Researcher: The target is a DUF177 domain-containing protein from Vagococcus, possibly a single domain of it: MEQVFIVLQYRIADKKVTTFINYFDERRIFQYDDYFLLDQARIKRLFLNNVAHLASEVTLSPDFLTEEGAEVVAMTIDGDFILANDHQTFVIPKSFMTADIEVFPQAVIDFFVAYEEQTLVSHTLPTYQPHESLVNEAEELPDLDISPVTEEPKKGFLARFFK

The starting design is an 80-residue minibinder: SLRIDLRQLIPELAREMREPIFENPRVTDIFKEMRETADENPDEEKILELIDRLDENRGGVPEEVFEEYKERVREIFRSN

In silico complex, binder last:
Amino acid sequence: MEQVFIVLQYRIADKKVTTFINYFDERRIFQYDDYFLLDQARIKRLFLNNVAHLASEVTLSPDFLTEEGAEVVAMTIDGDFILANDHQTFVIPKSFMTADIEVFPQAVIDFFVAYEEQTLVSHTLPTYQPHESLVNEAEELPDLDISPVTEEPKKGFLARFFK
Amino acid sequence: SLRIDLRQLIPELAREMREPIFENPRVTDIFKEMRETADENPDEEKILELIDRLDENRGGVPEEVFEEYKERVREIFRSN
């Protein structure tokens, strides 16, 4: 079993949200635990598109990022979003209902450490499953300490999936 | 075990469907239902049905992917 964030917390320069985002972007790591998507630029675009159409007092404010000083960090394959500022991490359910938003008083690295340690209490996220490894790049399956490689295999069968 | 094998397979299929996940909100709905089924009450027919629904929303993902994953699901249930 690989403990990604339990190790990473000692390698990251600080606990700022931008440090977290840049760490994964620079290394082209776009997925964690096969459950979290980390392609921040695409996820942010999707998040902003989704909230732009909200116009209700019971759903997330379109200005939430500015109001909380937060960044979009991740999304799950279930469609939930993870946002954070330097001191808090937010779990935004796909419904965008403010009543269902979960706020954790932790920097995002500490949030993911708690998830991996199975000490995170969330009604939206599943319990961490200490199986299958992290997929670090779209074209390859590297570990956390790899150098980035920019090779894009096109249209493939599952065969490229096992390279 | 059955739950462990399904929990490993479902995210692998999600990797194949990365582009549809970003483009089509129905795809994430289907993955959520599949994960919940695998966690709460694994049901071969239900999971195969959900893979068929992913196929209907496959975008540019090659069609043969879904038959391969359905066969892997059948093998998982047969082996457990």

How does it sit on the target?

Modeller: All structures and binding changes here are computed, and none is confirmed by measurement. On the binder's first helix, Phe22 rests against target Leu37, Arg42 and Ile43, and Ala14 against target Ile77. Binder Arg15, Arg18 and Glu19 form salt bridges with target Asp34, Asp39 and Arg42, respectively. The second helix runs past the target loop around Ile77 and Asp78, with binder Asp29 and Arg35 pairing with target Lys94 and Asp78.

Researcher: How does mutating binder glutamine 8 to arginine affect the favourability of binding?

Modeller: It is predicted to go up, and this design becomes the baseline. Neither side chain holds a steady target contact from this first-helix position. The binder shifts its pose, but the contacts do not explain the gain.

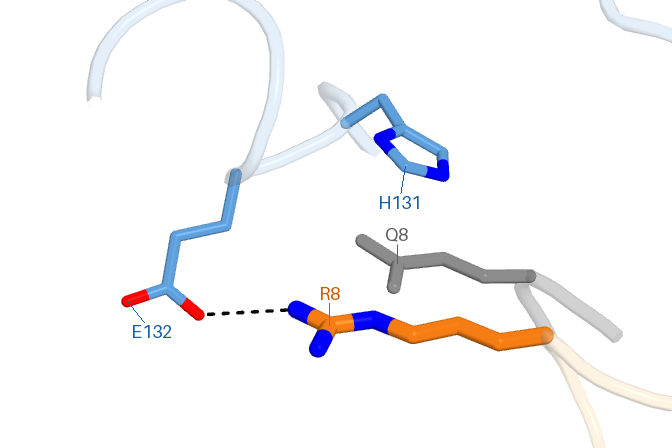
Glutamine 8 to arginine, with the old side chain gray, the new one orange, and target His131 and Glu132 blue. Dashes in these pictures mark polar contacts in a single prediction; the text counts only contacts that most of the models share.

Researcher: Is the proline 25 to glutamate design predicted to be the better binder?

Modeller: No, it is predicted to be worse, so proline stays. Both residues hydrogen-bond to target Lys94 through their backbone in the second helix. The pose moves, bringing binder Arg15 against target Gln31. Since the hydrogen bond survives, the loss may come from giving up proline's rigid ring.

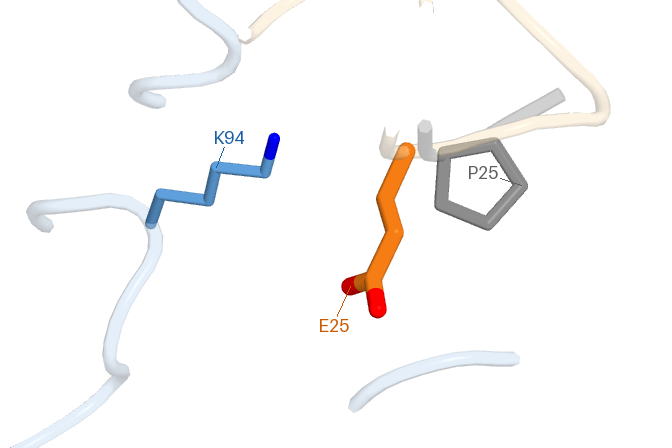
Proline 25 to glutamate, shown with target Lys94.

Researcher: Would you rate phenylalanine 31 to arginine as positive, negative or null for affinity?

Modeller: Strongly negative in the prediction. Phe31, on the second helix, only grazes target Ile77 and Asp78, yet the arginine design cannot be placed reliably. The ring may support the binder's own packing, a job that a charged side chain does poorly.

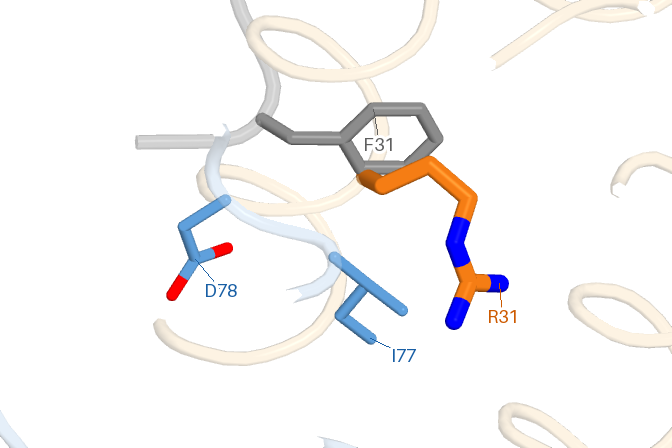
Phenylalanine 31 to arginine, shown with target Ile77 and Asp78.

Researcher: What does phenylalanine 22 to valine do to the strength of the complex?

Modeller: It is expected to weaken it greatly. The first-helix ring lies against target Leu37, Arg42 and Ile43, and with valine no dependable binding arrangement emerges. Valine is also hydrophobic, but probably too short to cover this patch.

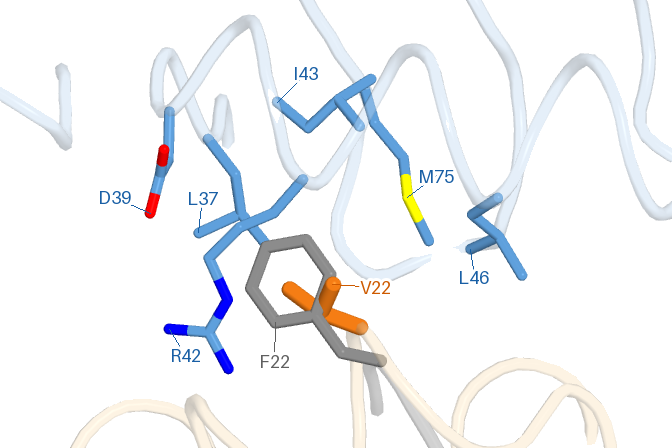
Phenylalanine 22 to valine, with target residues including Leu37, Arg42 and Ile43.

Researcher: How does binding respond to alanine 14 to arginine?

Modeller: Its computed favourability drops sharply. The alanine methyl group on the first helix meets target Ile77, whereas the arginine design has no trustworthy pose. A long, charged side chain seems ill suited to such a close nonpolar contact.

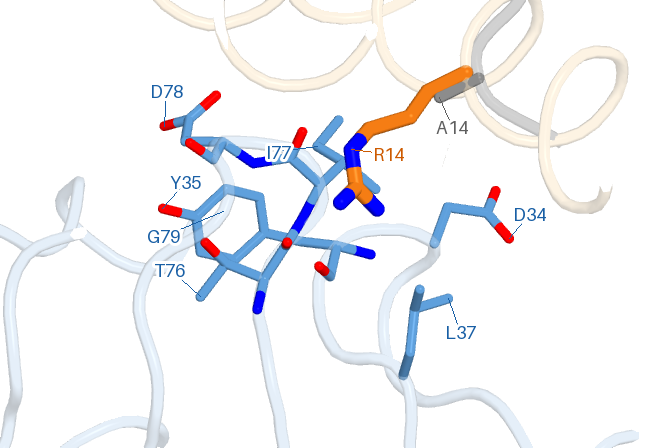
Alanine 14 to arginine, overlaid on the baseline pose, with target residues including Asp34, Leu37 and Ile77.

Researcher: Does glutamate 19 to leucine give a better binder?

Modeller: No, a far worse one is predicted. Glu19 on the first helix forms a salt bridge with target Arg42, which leucine merely brushes. The pose shifts, and binder Ile21 loses the contact it has with target Ile77 in the baseline. Binder Arg18 also moves away from the like charge of target Arg42, but any relief apparently cannot offset the losses.

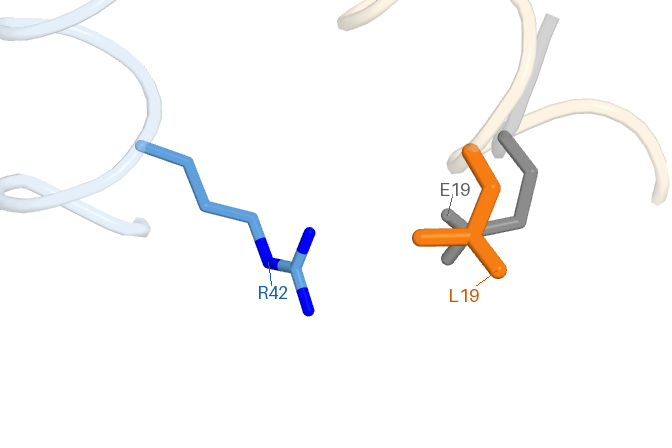
Glutamate 19 to leucine, shown with target Arg42.

Researcher: How would you rate arginine 15 to asparagine for affinity?

Modeller: Negative by a wide margin, as modelled. The salt bridge from this first-helix arginine to target Asp34 gives way to faint contacts with target Gln31 and Lys163. The binder moves, its Ile21 and Thr28 both leave target Ile77, and its Arg18 again parts from target Arg42. Short, neutral asparagine probably cannot replace a charge pair that helps position the binder.

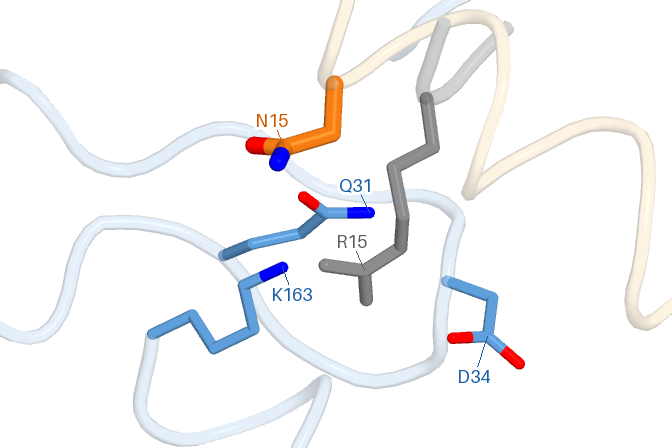
Arginine 15 to asparagine, shown with target Gln31, Asp34 and Lys163.

Researcher: What does alanine 14 to isoleucine do to the complex?

Modeller: It weakens it severely in the prediction. Alanine fits against target Ile77, but the isoleucine design finds no convincing placement. Since isoleucine is nonpolar too, its branched bulk is the likely problem.

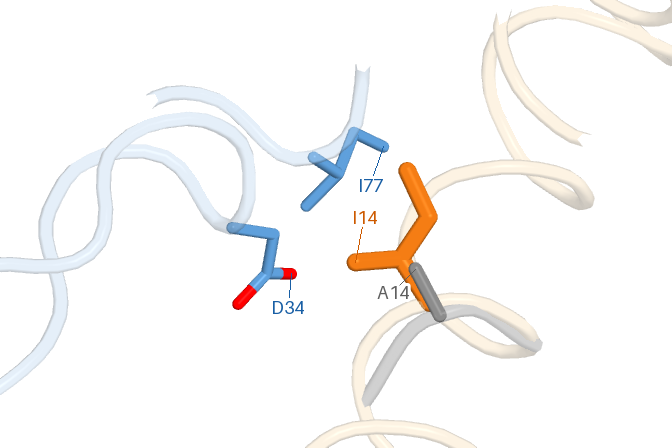
Alanine 14 to isoleucine, overlaid on the baseline pose, with target Asp34 and Ile77.

Researcher: How is the favourability of binding affected by proline 11 to glutamine?

Modeller: It is predicted to rise greatly, and Gln11 joins Arg8 in the baseline. Like proline, glutamine lies against target Asp34, but it adds a hydrogen bond to the backbone of target Asp33. The pose adjusts, and binder Phe31 settles onto target Ile77. These contacts may explain the gain, although removing proline could also relax the first helix.

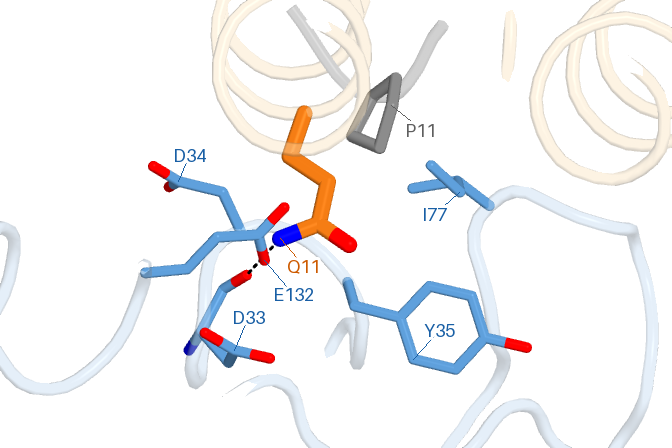
Proline 11 to glutamine, with target residues including Asp33, Asp34 and Ile77.

Researcher: Is arginine 7 to lysine predicted to improve on that baseline?

Modeller: No, it is predicted to be much worse. Arg7 on the first helix now rests against target Pro126 and Gln129 and hydrogen-bonds to the backbone of target Thr127. Lysine only skims Gln129, and binder Phe31 comes off target Ile77. Positive charge alone seems insufficient without arginine's reach and broad hydrogen-bonding tip.

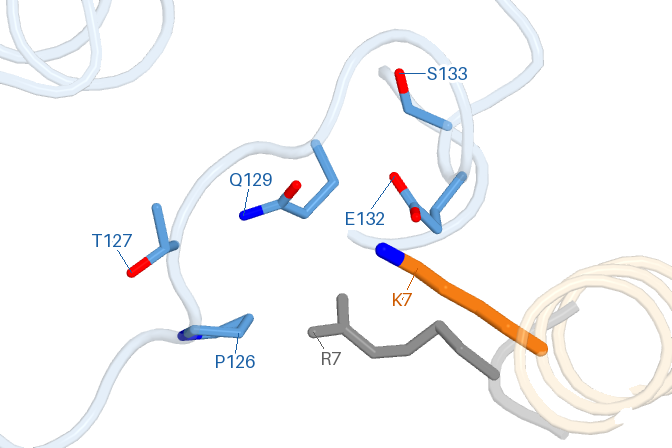
Arginine 7 to lysine, with target residues including Pro126, Thr127 and Gln129.

Researcher: Is arginine 7 to serine positive, negative or null for affinity?

Modeller: The computed effect is strongly negative. Serine keeps just a glancing contact with target Gln129, losing those with target Pro126 and Thr127. Its hydroxyl can form hydrogen bonds, but presumably cannot reach the backbone that arginine does.

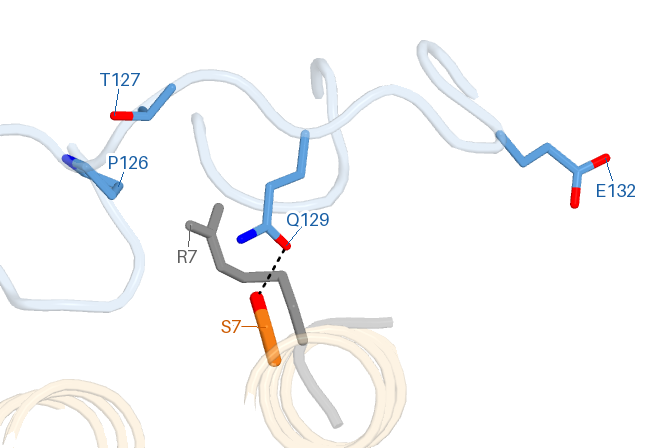
Arginine 7 to serine, shown with target Pro126, Thr127, Gln129 and Glu132.

Researcher: What happens to the strength of the complex with isoleucine 21 to phenylalanine?

Modeller: It is expected to fall steeply. Ile21 on the first helix leans on target Ile77, while the phenylalanine design has no reliable pose. The larger, rigid ring may not fit the space that isoleucine occupies.

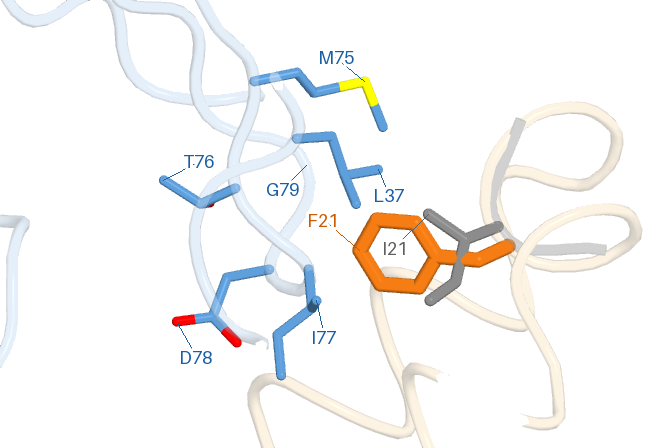
Isoleucine 21 to phenylalanine, overlaid on the baseline pose, with target residues including Leu37, Met75 and Ile77.

Researcher: How does arginine 8 to valine affect the favourability of binding?

Modeller: It goes down in the prediction, so Arg8 stays. In this baseline, arginine lightly touches target Glu132. Valine instead sits against target His131, and binder Lys32 gains a salt bridge with target Asp80. Those added contacts do not explain the loss, though a loose attraction between arginine and the acidic target might matter.

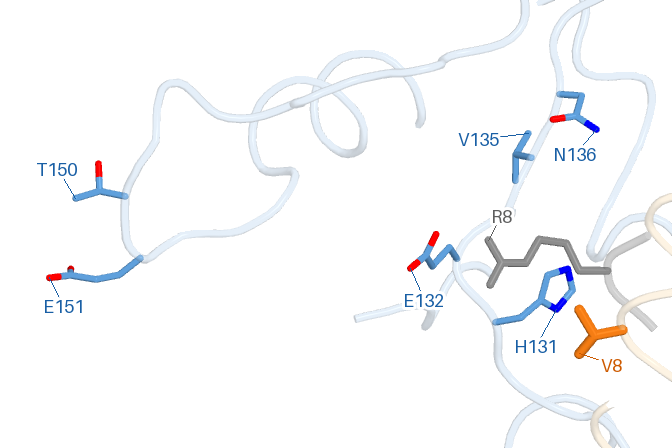
Arginine 8 to valine, with target residues including His131, Glu132 and Val135.

Researcher: Is the phenylalanine 22 to glutamate design the better binder?

Modeller: No, it is predicted to be far worse. The ring's fit against target Leu37, Arg42 and Ile43 gives way to an uncertain placement. Glutamate could in principle pair with that arginine, but this result and the valine one suggest that the patch needs a large nonpolar surface.

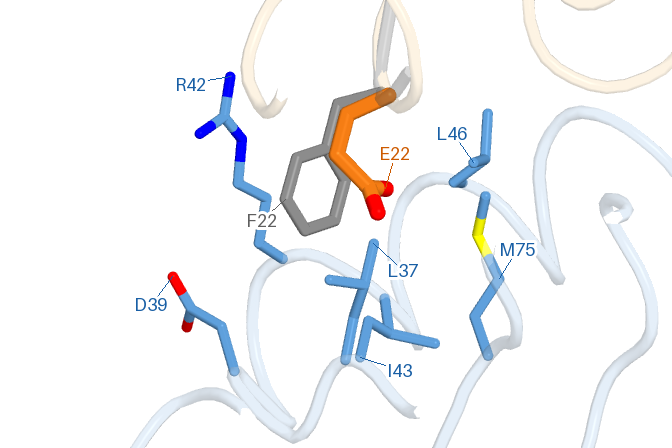
Phenylalanine 22 to glutamate, overlaid on the baseline pose, with target residues including Leu37, Arg42 and Ile43.

Researcher: How would you rate glutamate 23 to glutamine for affinity?

Modeller: Most likely null, as the prediction is about the same, and the baseline keeps glutamate. Either residue makes only marginal contact with target Arg42 from the first helix, so this charge appears to contribute little.

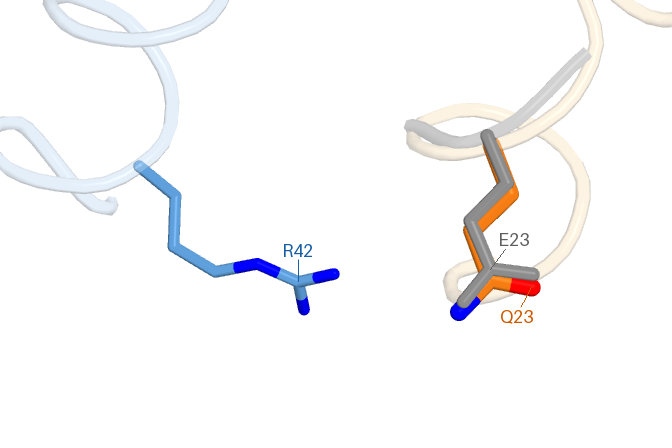
Glutamate 23 to glutamine, shown with target Arg42.

Researcher: What does alanine 14 to serine do to the strength of the complex?

Modeller: It is modelled as much weaker. Serine keeps the contact with target Ile77 and adds a hydrogen bond to target Gln31, while binder Arg7 loses its packing against target Gln129. Taking a hydroxyl out of water beside a nonpolar residue may cost more than the new bond returns.

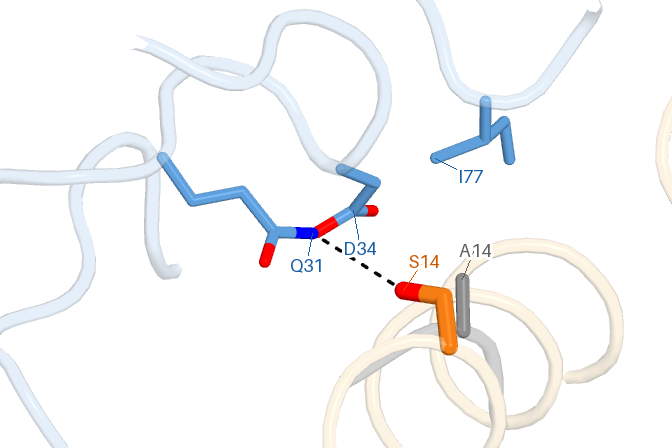
Alanine 14 to serine, shown with target Gln31, Asp34 and Ile77.

Researcher: How is binding affected by lysine 32 to arginine?

Modeller: Its predicted favourability is essentially unchanged, so lysine stays. Lys32 on the second helix lies against target Asp78. Arginine keeps that contact, adding backbone-mediated hydrogen bonds with Asp78 and a salt bridge with target Asp80. The extra contacts bring no evident benefit, perhaps because water competes for the same groups.

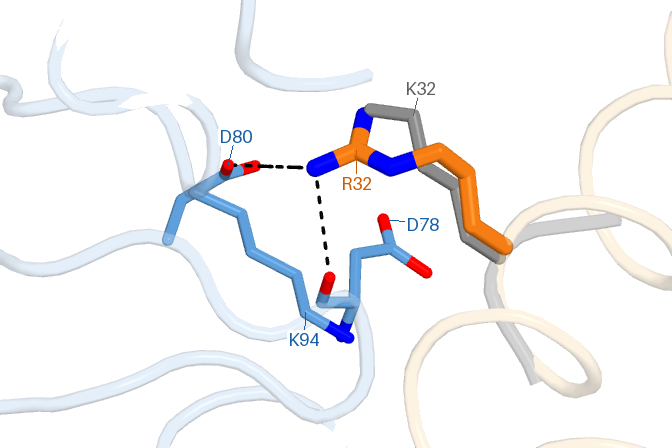
Lysine 32 to arginine, shown with target Asp78, Asp80 and Lys94.

Researcher: Which design is best overall?

Modeller: The one carrying glutamine 8 to arginine and proline 11 to glutamine. It has a confidently modelled interface and is predicted to bind far better than the start: SLRIDLRRLIQELAREMREPIFENPRVTDIFKEMRETADENPDEEKILELIDRLDENRGGVPEEVFEEYKERVREIFRSN

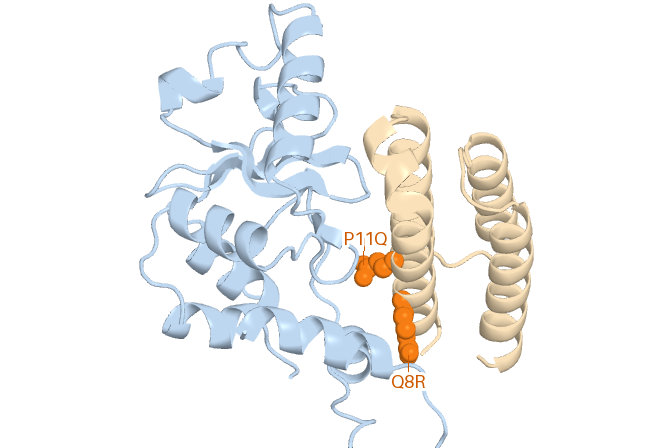
The whole final complex, with the target pale blue, the binder pale orange, and the changed binder side chains Arg8 and Gln11 as orange spheres.

Researcher: What does this target want from a binder?

Modeller: The predictions favour a closely fitted nonpolar centre. That means a large ring at binder position 22 against target Leu37, Arg42 and Ile43, with binder Ala14, Ile21 and Phe31 gathered around target Ile77. Position 14 appears to need a side chain that is both tiny and nonpolar.

Around that centre, they favour salt bridges from binder Arg15 to target Asp34 and from binder Glu19 to target Arg42, plus hydrogen bonds from binder Arg7 and Gln11 to the target backbone at Thr127 and Asp33. Binder Arg8 and Pro25 are preferred for less clear reasons, while positions 23 and 32 tolerate the conservative mutations tried.

They argue against adding bulk at binder positions 14 or 21, shrinking position 22, replacing either interface ring with a charge, shortening Arg7, or neutralising positions 15 or 19. Added contacts alone do not ensure better predicted binding, so each is worth weighing against the fit it might disturb.